Scientist: The target is the bacterial DNA repair protein MmcB-related protein: MTRGVRRALAERGFNSLTEFRLASGRRADVVAVNEAGEVVIVEVKSSVADFRADQKWPEYQAFCDTFYFAVGADFPADLIPPECGLMVADGFGAVVTREAPLVKLNAARRRAVVLRLALTASGRLHRQEDPMLSMAVDMRG

The starting nanobody, numbered sequentially along its chain, is: DVQLQASGGGSVQAGGSLRLSCVASQNIYIFPAMGWYRQVPGSQRERVALIFDDFADAAGSVEGRFTISRDNAKNSIYLQMNNLKPEDSAVYYCRAHRGRSYWGQGTQVTVSS

Backbone model:
């Protein structure tokens, strides 16, 4: 599902990361940003049990302008709160079936999220290009 | 079951202030997330502010003017609204989330120019 979600976001002009650590400590399945600095978070739920087990998903709403759940075609869409966007996804693509309401990040939060995105992306790229750096950085934390 | 009671709404001139309160029937520390939302007729509810155990957030539309806070001893959350504008006029709802969302009855805020 993550690959399909990222493809759909790319078609809408967003670059994305997976398993992104928010400043709160939670990890988002997909976070994306476009040229305007708009931030999208997408949380993938593989089952109703997976959705119901997540007691803290509202926390993601504080770190993005639009928030979506991504689910498979068999997921009962009515369980997803109406204040959240909805995507139906598989391994090949995703379709937005409900647009997320826009709740703009405040300026301080936007600056912090975009900076963390940049640091995370550049760090991952550097470690991919230099495996010895990856070992040293992991030891530091 | 959880009951939430919102209060503190009213009429105020632009530039004024109001403080909303939301009292829960149970200890609020059990909720990972609580918040304030607002709704004008014919529109969906808009998220205004969220509060969690360790931090709070206010939406960009109210940045610098609204502050959410929590008092666990009083089982309450609050919304301090400063420098109010006519576009802030709405019914304000509090929300608590744990497994599902629990909503308070709304309190009307009306800001006249």
């Amino acid at each position: 599902m993550t690959r399909g979600v990222r493809r759909a976001l790319a078609e809408r002009g967003f670059n994305s990361l997976t398993e992104f650590r928010l400043a709160s400590g939670r990890r988002a399945d997909v976070v994306a940003v476009n040229e305007a600095g708009e931030v999208v978070i997408v949380e993938v739920k593989s089952s109703v049990a997976d959705f119901r087990a997540d007691q803290k998903w509202p926390e993601y709403q504080a770190f993005c302008d639009t928030f979506y759940f991504a689910v498979g075609a068999d997921f009962p869409a009515d369980l997803i709160p109406p204040e959240c966007g909805l995507m139906v996804a598989d391994g090949f693509g995703a379709v937005v079936t409900r647009e997320a309401p826009l709740v703009k990040l405040n300026a301080a939060r936007r600056r912090a999220v975009v900076l963390r995105l940049a640091l995370t992306a550049s760090g991952r790229l550097h470690r991919q290009e230099d495996p010895m750096l990856s070992m040293a950085v992991d030891m530091r934390g | 079951d959880v009951q939430l009671q919102a209060s503190g709404g009213g009429s105020v001139q632009a530039g004024g202030s109001l403080r909303l309160s939301c009292v829960a029937s149970q200890n609020i520390y059990i909720f990972p997330a609580m918040g304030w939302y607002r709704q004008v007729p014919g529109s969906q509810r808009e998220r205004v502010a969220l509060i969690f155990d360790d931090f709070a957030d206010a939406a960009g539309s109210v940045e610098g003017r609204f502050t959410i806070s929590r008092d666990n001893a009083k089982n309450s959350i609050y919304l301090q609204m400063n420098n109010l504008k006519p576009e802030d006029s709405a019914v304000y709802y509090c929300r608590a989330h744990r497994g599902r969302s629990y909503w308070g009855q709304g309190t009307q805020v009306t800001v006249s120019s």

Colleague: All structures and binding effects here are predicted by computation, not measured.

Scientist: What do A56->Y and A59->I, in the binder's CDR2, do in the first trial?

Colleague: They bring a large predicted loss. In the template, our best design so far, A56 grazes target R109, and A59 grazes target V103 and K104. The variant has no reliable placement, perhaps because the larger side chains lack room.

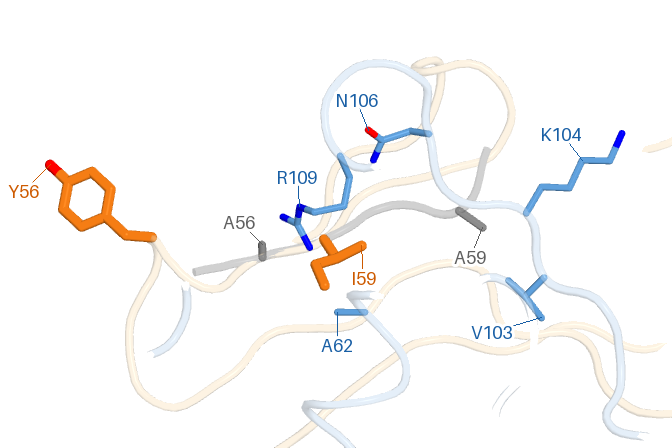
A56->Y and A59->I are overlaid on the template's pose near target V103, K104 and R109, with old side chains gray, new ones orange and target residues blue. Here and below, any dashes link polar atoms that lie close in one sampled model; the description keeps to bonds found in a majority of the models.

Scientist: And polar substitutions there, A56->Q and A59->D?

Colleague: Predicted affinity falls sharply again, and no convincing complex emerges. Both hydrophobic and polar pairs do worse than the lightly touching alanines, so small size may matter at one or both positions.

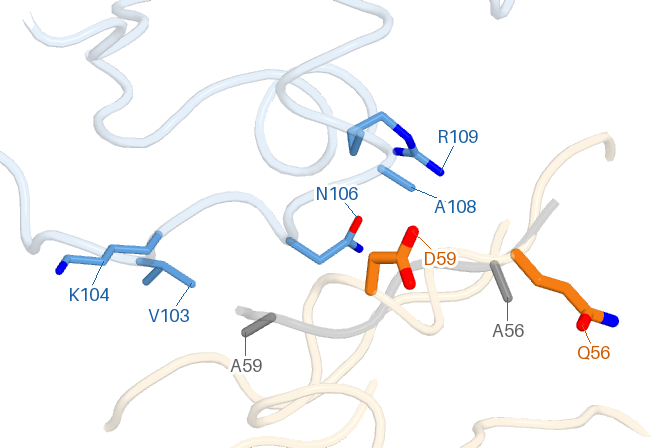
A56->Q and A59->D are overlaid on the template's pose near target V103, K104 and R109.

Scientist: What about F55->N, also in CDR2?

Colleague: Computed binding goes far down. The binder's F55 rests against target S24, E59, A62 and F63. Small, polar asparagine probably cannot cover that patch as the ring does, and the binding mode becomes uncertain.

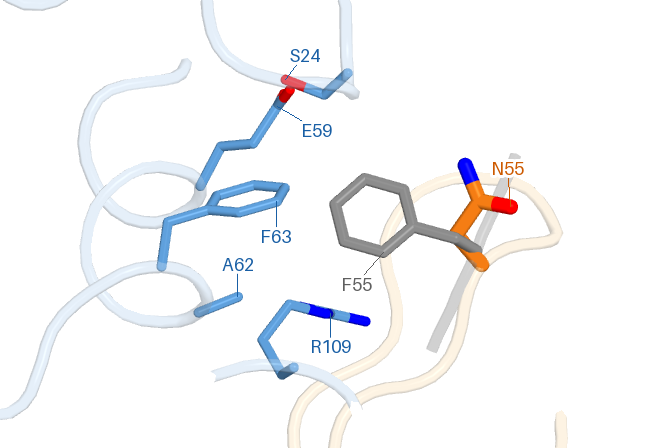
F55->N is overlaid on the template's pose beside target S24, E59, A62 and F63.

Scientist: How does S101->R in CDR3 fare?

Colleague: It gives a predicted loss. Serine only brushes target E83, whereas arginine forms a salt bridge with it and leans on target P81. These added contacts look favorable and do not explain the result.

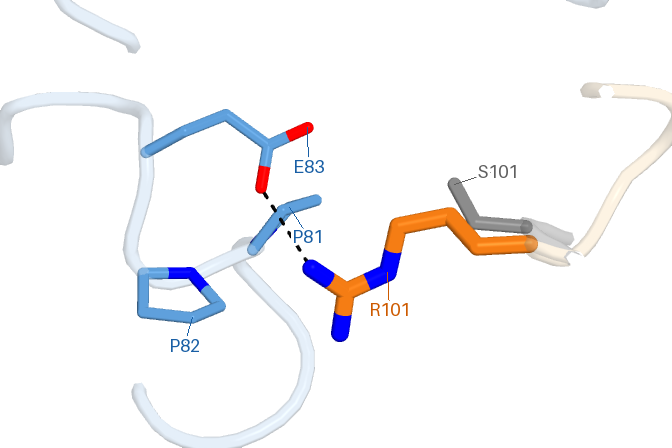
S101->R is shown with target P81, P82 and E83.

Scientist: What happens with F52->L and D57->L in CDR2?

Colleague: Predicted affinity drops steeply. Binder F52 lies against target P58, E59 and A62, while binder D57 touches A62 and forms a salt bridge with target R109. The leucines remove both a ring and a charge, and either loss could explain why the variant finds no dependable fit.

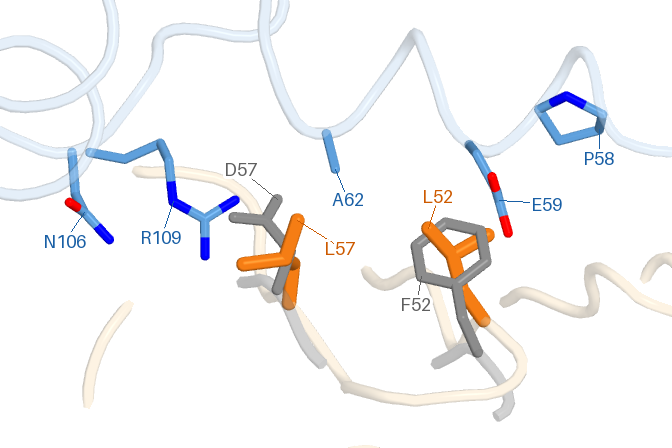
F52->L and D57->L appear with target P58, E59, A62 and R109.

Scientist: And the neighboring substitution A58->V?

Colleague: That is a large predicted loss, with no trustworthy pose. Binder A58 hydrogen-bonds to target N106 through its backbone. Valine has the same backbone groups, but its branched side chain may shift the loop that positions them.

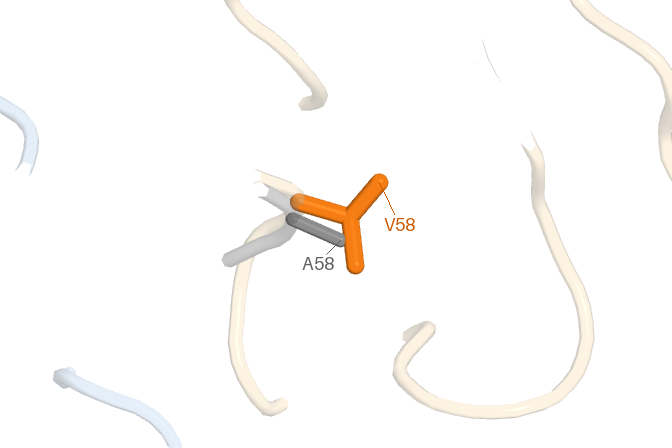
A58->V is shown with no target residue near enough to draw.

Scientist: Suppose F55->E is paired with R98->S in CDR3?

Colleague: Computed binding goes down heavily, leaving the new contacts unclear. Glutamate replaces the ring with a negative charge near target E59, which may repel it. Binder R98 only skims target Q55, though its replacement could also contribute.

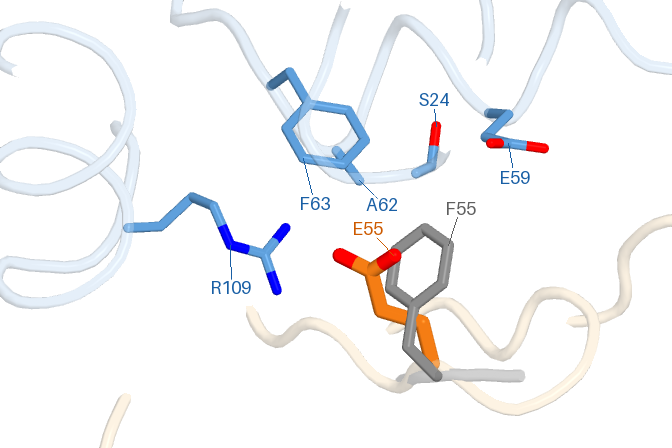
F55->E is overlaid on the template's pose near target S24, E59, A62 and F63.

Scientist: What about F55->D with A59->P?

Colleague: The predicted loss is again large, and the complex is poorly defined. Aspartate also trades the ring's packing for an acid, while proline may distort the binder's backbone near target V103 and K104. Their effects cannot be separated.

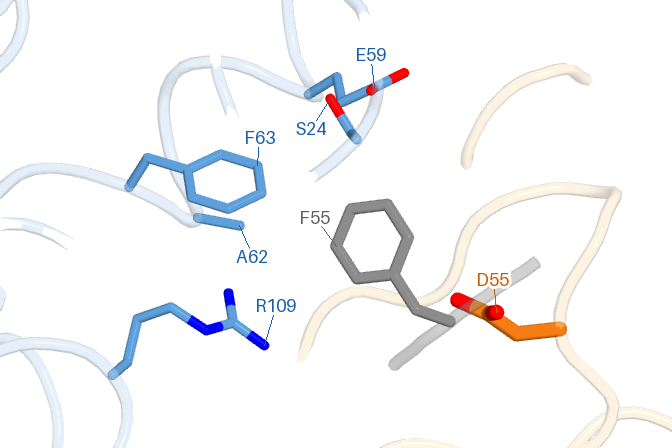
F55->D is overlaid on the template's pose near target S24, E59, A62 and F63.

Scientist: What does Y29->S do in CDR1?

Colleague: Predicted affinity rises. Neither tyrosine nor serine keeps a steady contact with the target, so the contacts offer no explanation. This variant becomes the template, carrying S29 forward.

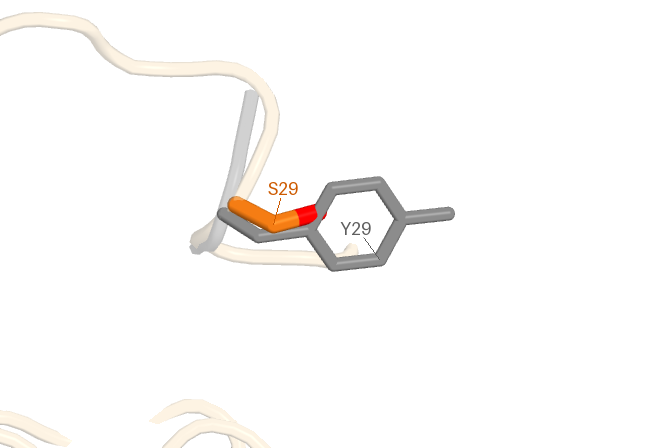
Y29->S is shown with no target residue close enough to include.

Scientist: How about H97->E and R98->L in CDR3?

Colleague: Together they cause a large predicted loss. Binder H97 sits against target W57 and P58, and R98 lightly touches target Q55. The variant has no settled pose. Charged glutamate plausibly suits the tryptophan and proline surface poorly, but it is not tested alone.

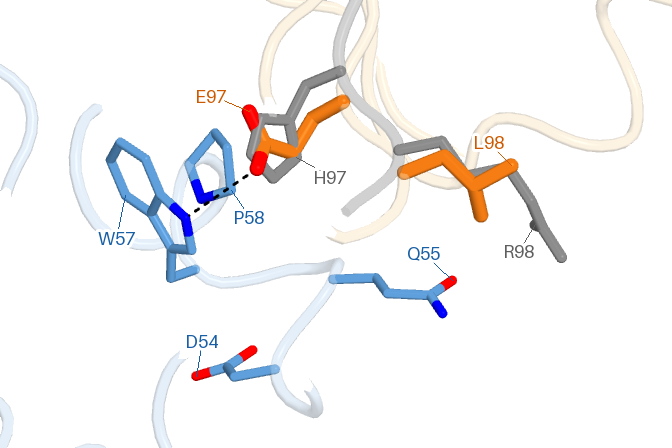
H97->E and R98->L appear with target Q55, W57 and P58.

Scientist: And A58->Y together with H97->R?

Colleague: Computed binding falls a long way, with no reliable placement. Bulky tyrosine may disturb the binder's backbone hydrogen bond to target N106, and flexible arginine may fit target W57 and P58 less well than histidine's ring.

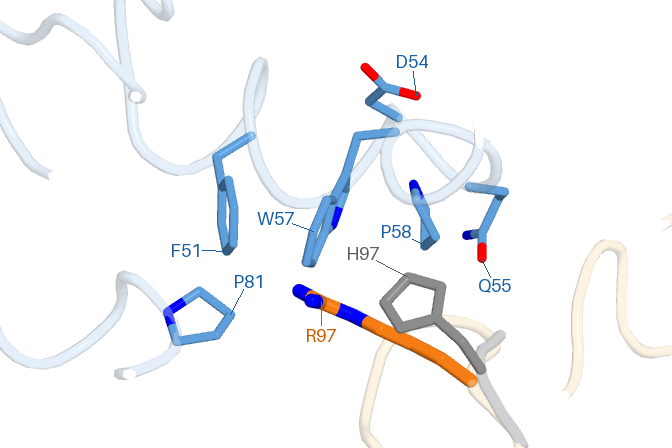
H97->R is overlaid on the template's pose near target Q55, W57 and P58.

Scientist: What comes of F55->T with H97->L?

Colleague: A large predicted loss follows. In this template, binder F55 meets target S24, E59 and F63, while H97 meets target W57 and P58. Both aromatic rings disappear, and losing either might account for the uncertain pose.

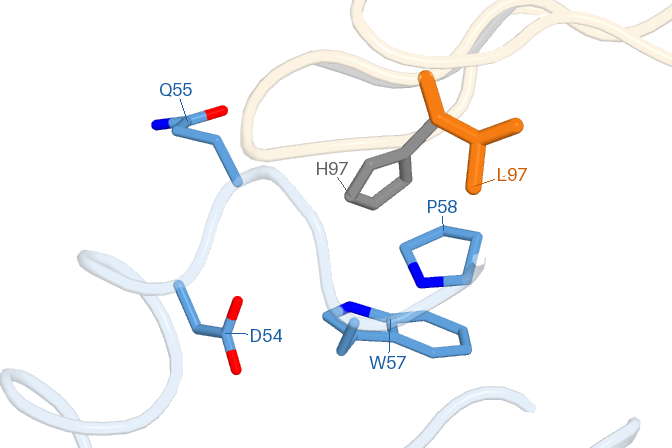
H97->L is overlaid on the template's pose beside target Q55, W57 and P58.

Scientist: What if CDR2 takes F52->H and F55->L?

Colleague: Predicted affinity falls sharply, and no credible complex forms. The binder's phenylalanines together cover target P58, E59, A62 and F63 on a helix, plus loop residue S24. Histidine is more polar and leucine lacks a flat face, so the pair probably covers that surface less well.

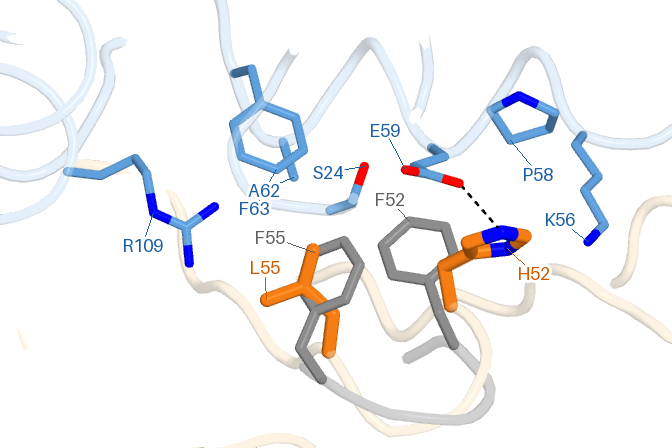
F52->H and F55->L appear with target S24, P58, E59, A62 and F63.

Scientist: And D57->N on its own?

Colleague: Computed binding goes down steeply. Here binder D57 touches target A62, hydrogen-bonds to N106 and forms a salt bridge with R109. Asparagine is similar in size but neutral, and the pose becomes unreliable, which suggests that the charge matters.

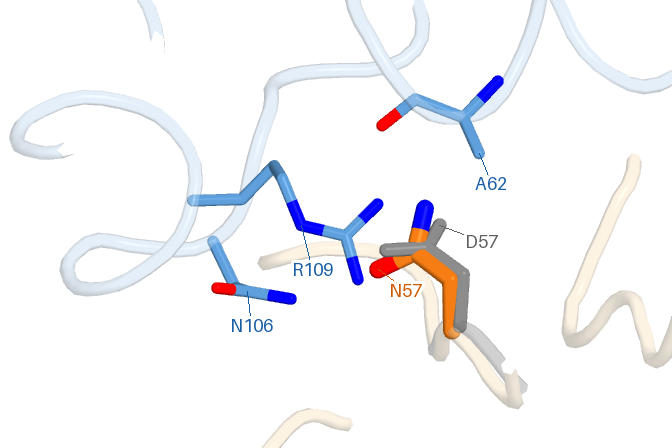
D57->N is overlaid on the template's pose near target A62, N106 and R109.

Scientist: What does L50->F do in CDR2?

Colleague: It produces a large predicted loss. The leucine makes only glancing contact with target P58 and Q61. With phenylalanine there is no clear pose, so light contact may not mean there is room for a ring.

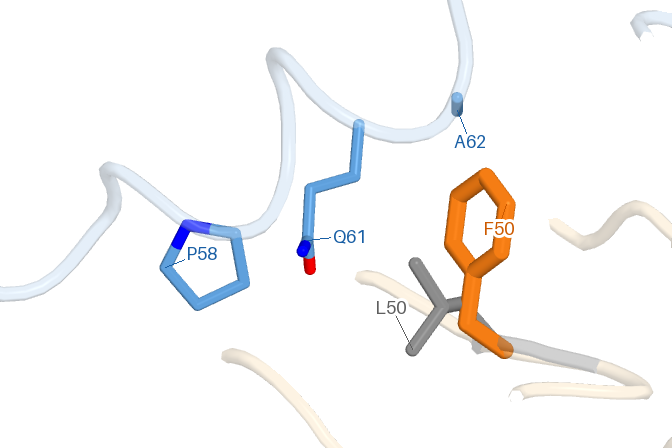
L50->F is overlaid on the template's pose near target P58, Q61 and A62.

Scientist: How about P32->H in CDR1 with H97->Y in CDR3?

Colleague: They bring a large predicted gain, and both enter the template. Binder P32 touches target Q55 and K56, whereas H32 keeps only Q55. Y97 retains histidine's packing against target W57 and P58, reaches Q55 and hydrogen-bonds to W57. Elsewhere, binder L50 now rests on target Q61 and A62, and binder F52 exchanges target P58 for F63.

A larger ring with a hydroxyl plausibly suits this partly polar patch, but neither substitution is tested alone, so the credit belongs to the pair.

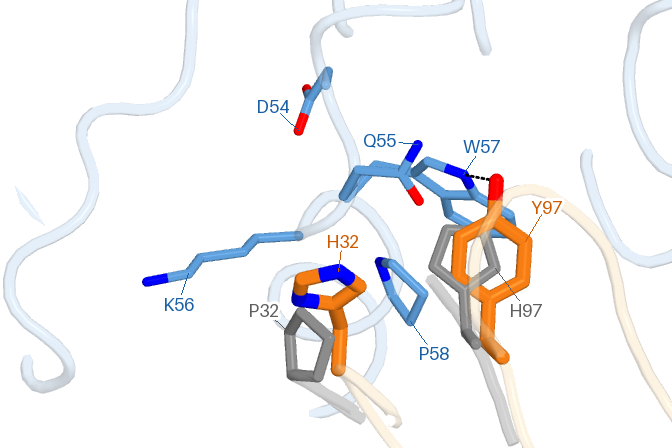
P32->H and H97->Y appear with target Q55, K56, W57 and P58.

Scientist: Which design is best overall?

Colleague: The one carrying Y29->S, P32->H and H97->Y, with a confidently modelled interface and a large predicted gain over the start: DVQLQASGGGSVQAGGSLRLSCVASQNISIFHAMGWYRQVPGSQRERVALIFDDFADAAGSVEGRFTISRDNAKNSIYLQMNNLKPEDSAVYYCRAYRGRSYWGQGTQVTVSS

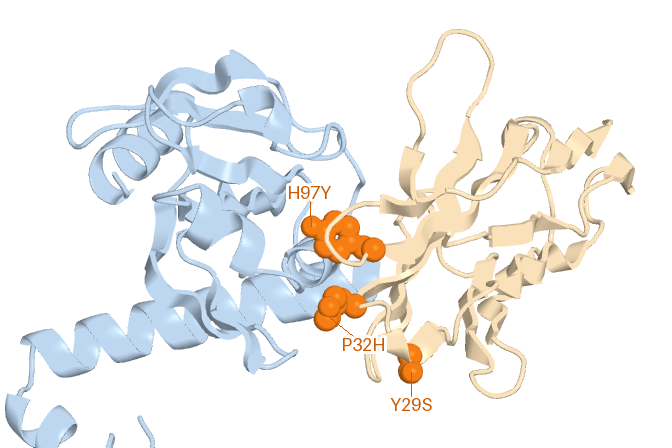
The whole final complex shows the target in pale blue, the binder in pale orange and side chains changed from the start as orange spheres.

Scientist: So what does this target want from a binder?

Colleague: The predictions favor aromatic side chains around the target's W57 to F63 stretch: binder F52 against the helix, Y97 against W57 and P58, and F55 alongside, where it finally rests on target A23 and S24. They also favor a negative charge at binder position 57, facing target R109. H32 is favored in combination with Y97, and S29 helps without steady contact.

The modelled interface also uses binder framework residues R47, G60 and E63, which hydrogen-bond to the backbone of target Q61, K104 and A107 respectively, and a salt bridge from binder R95 to target E83. No trial tests these.

On the binder, the predictions argue against replacing F55 with a smaller or acidic residue, neutralizing D57, adding bulk at L50 or A58, enlarging A56 and A59 together, or placing arginine at 101, even though it adds a salt bridge.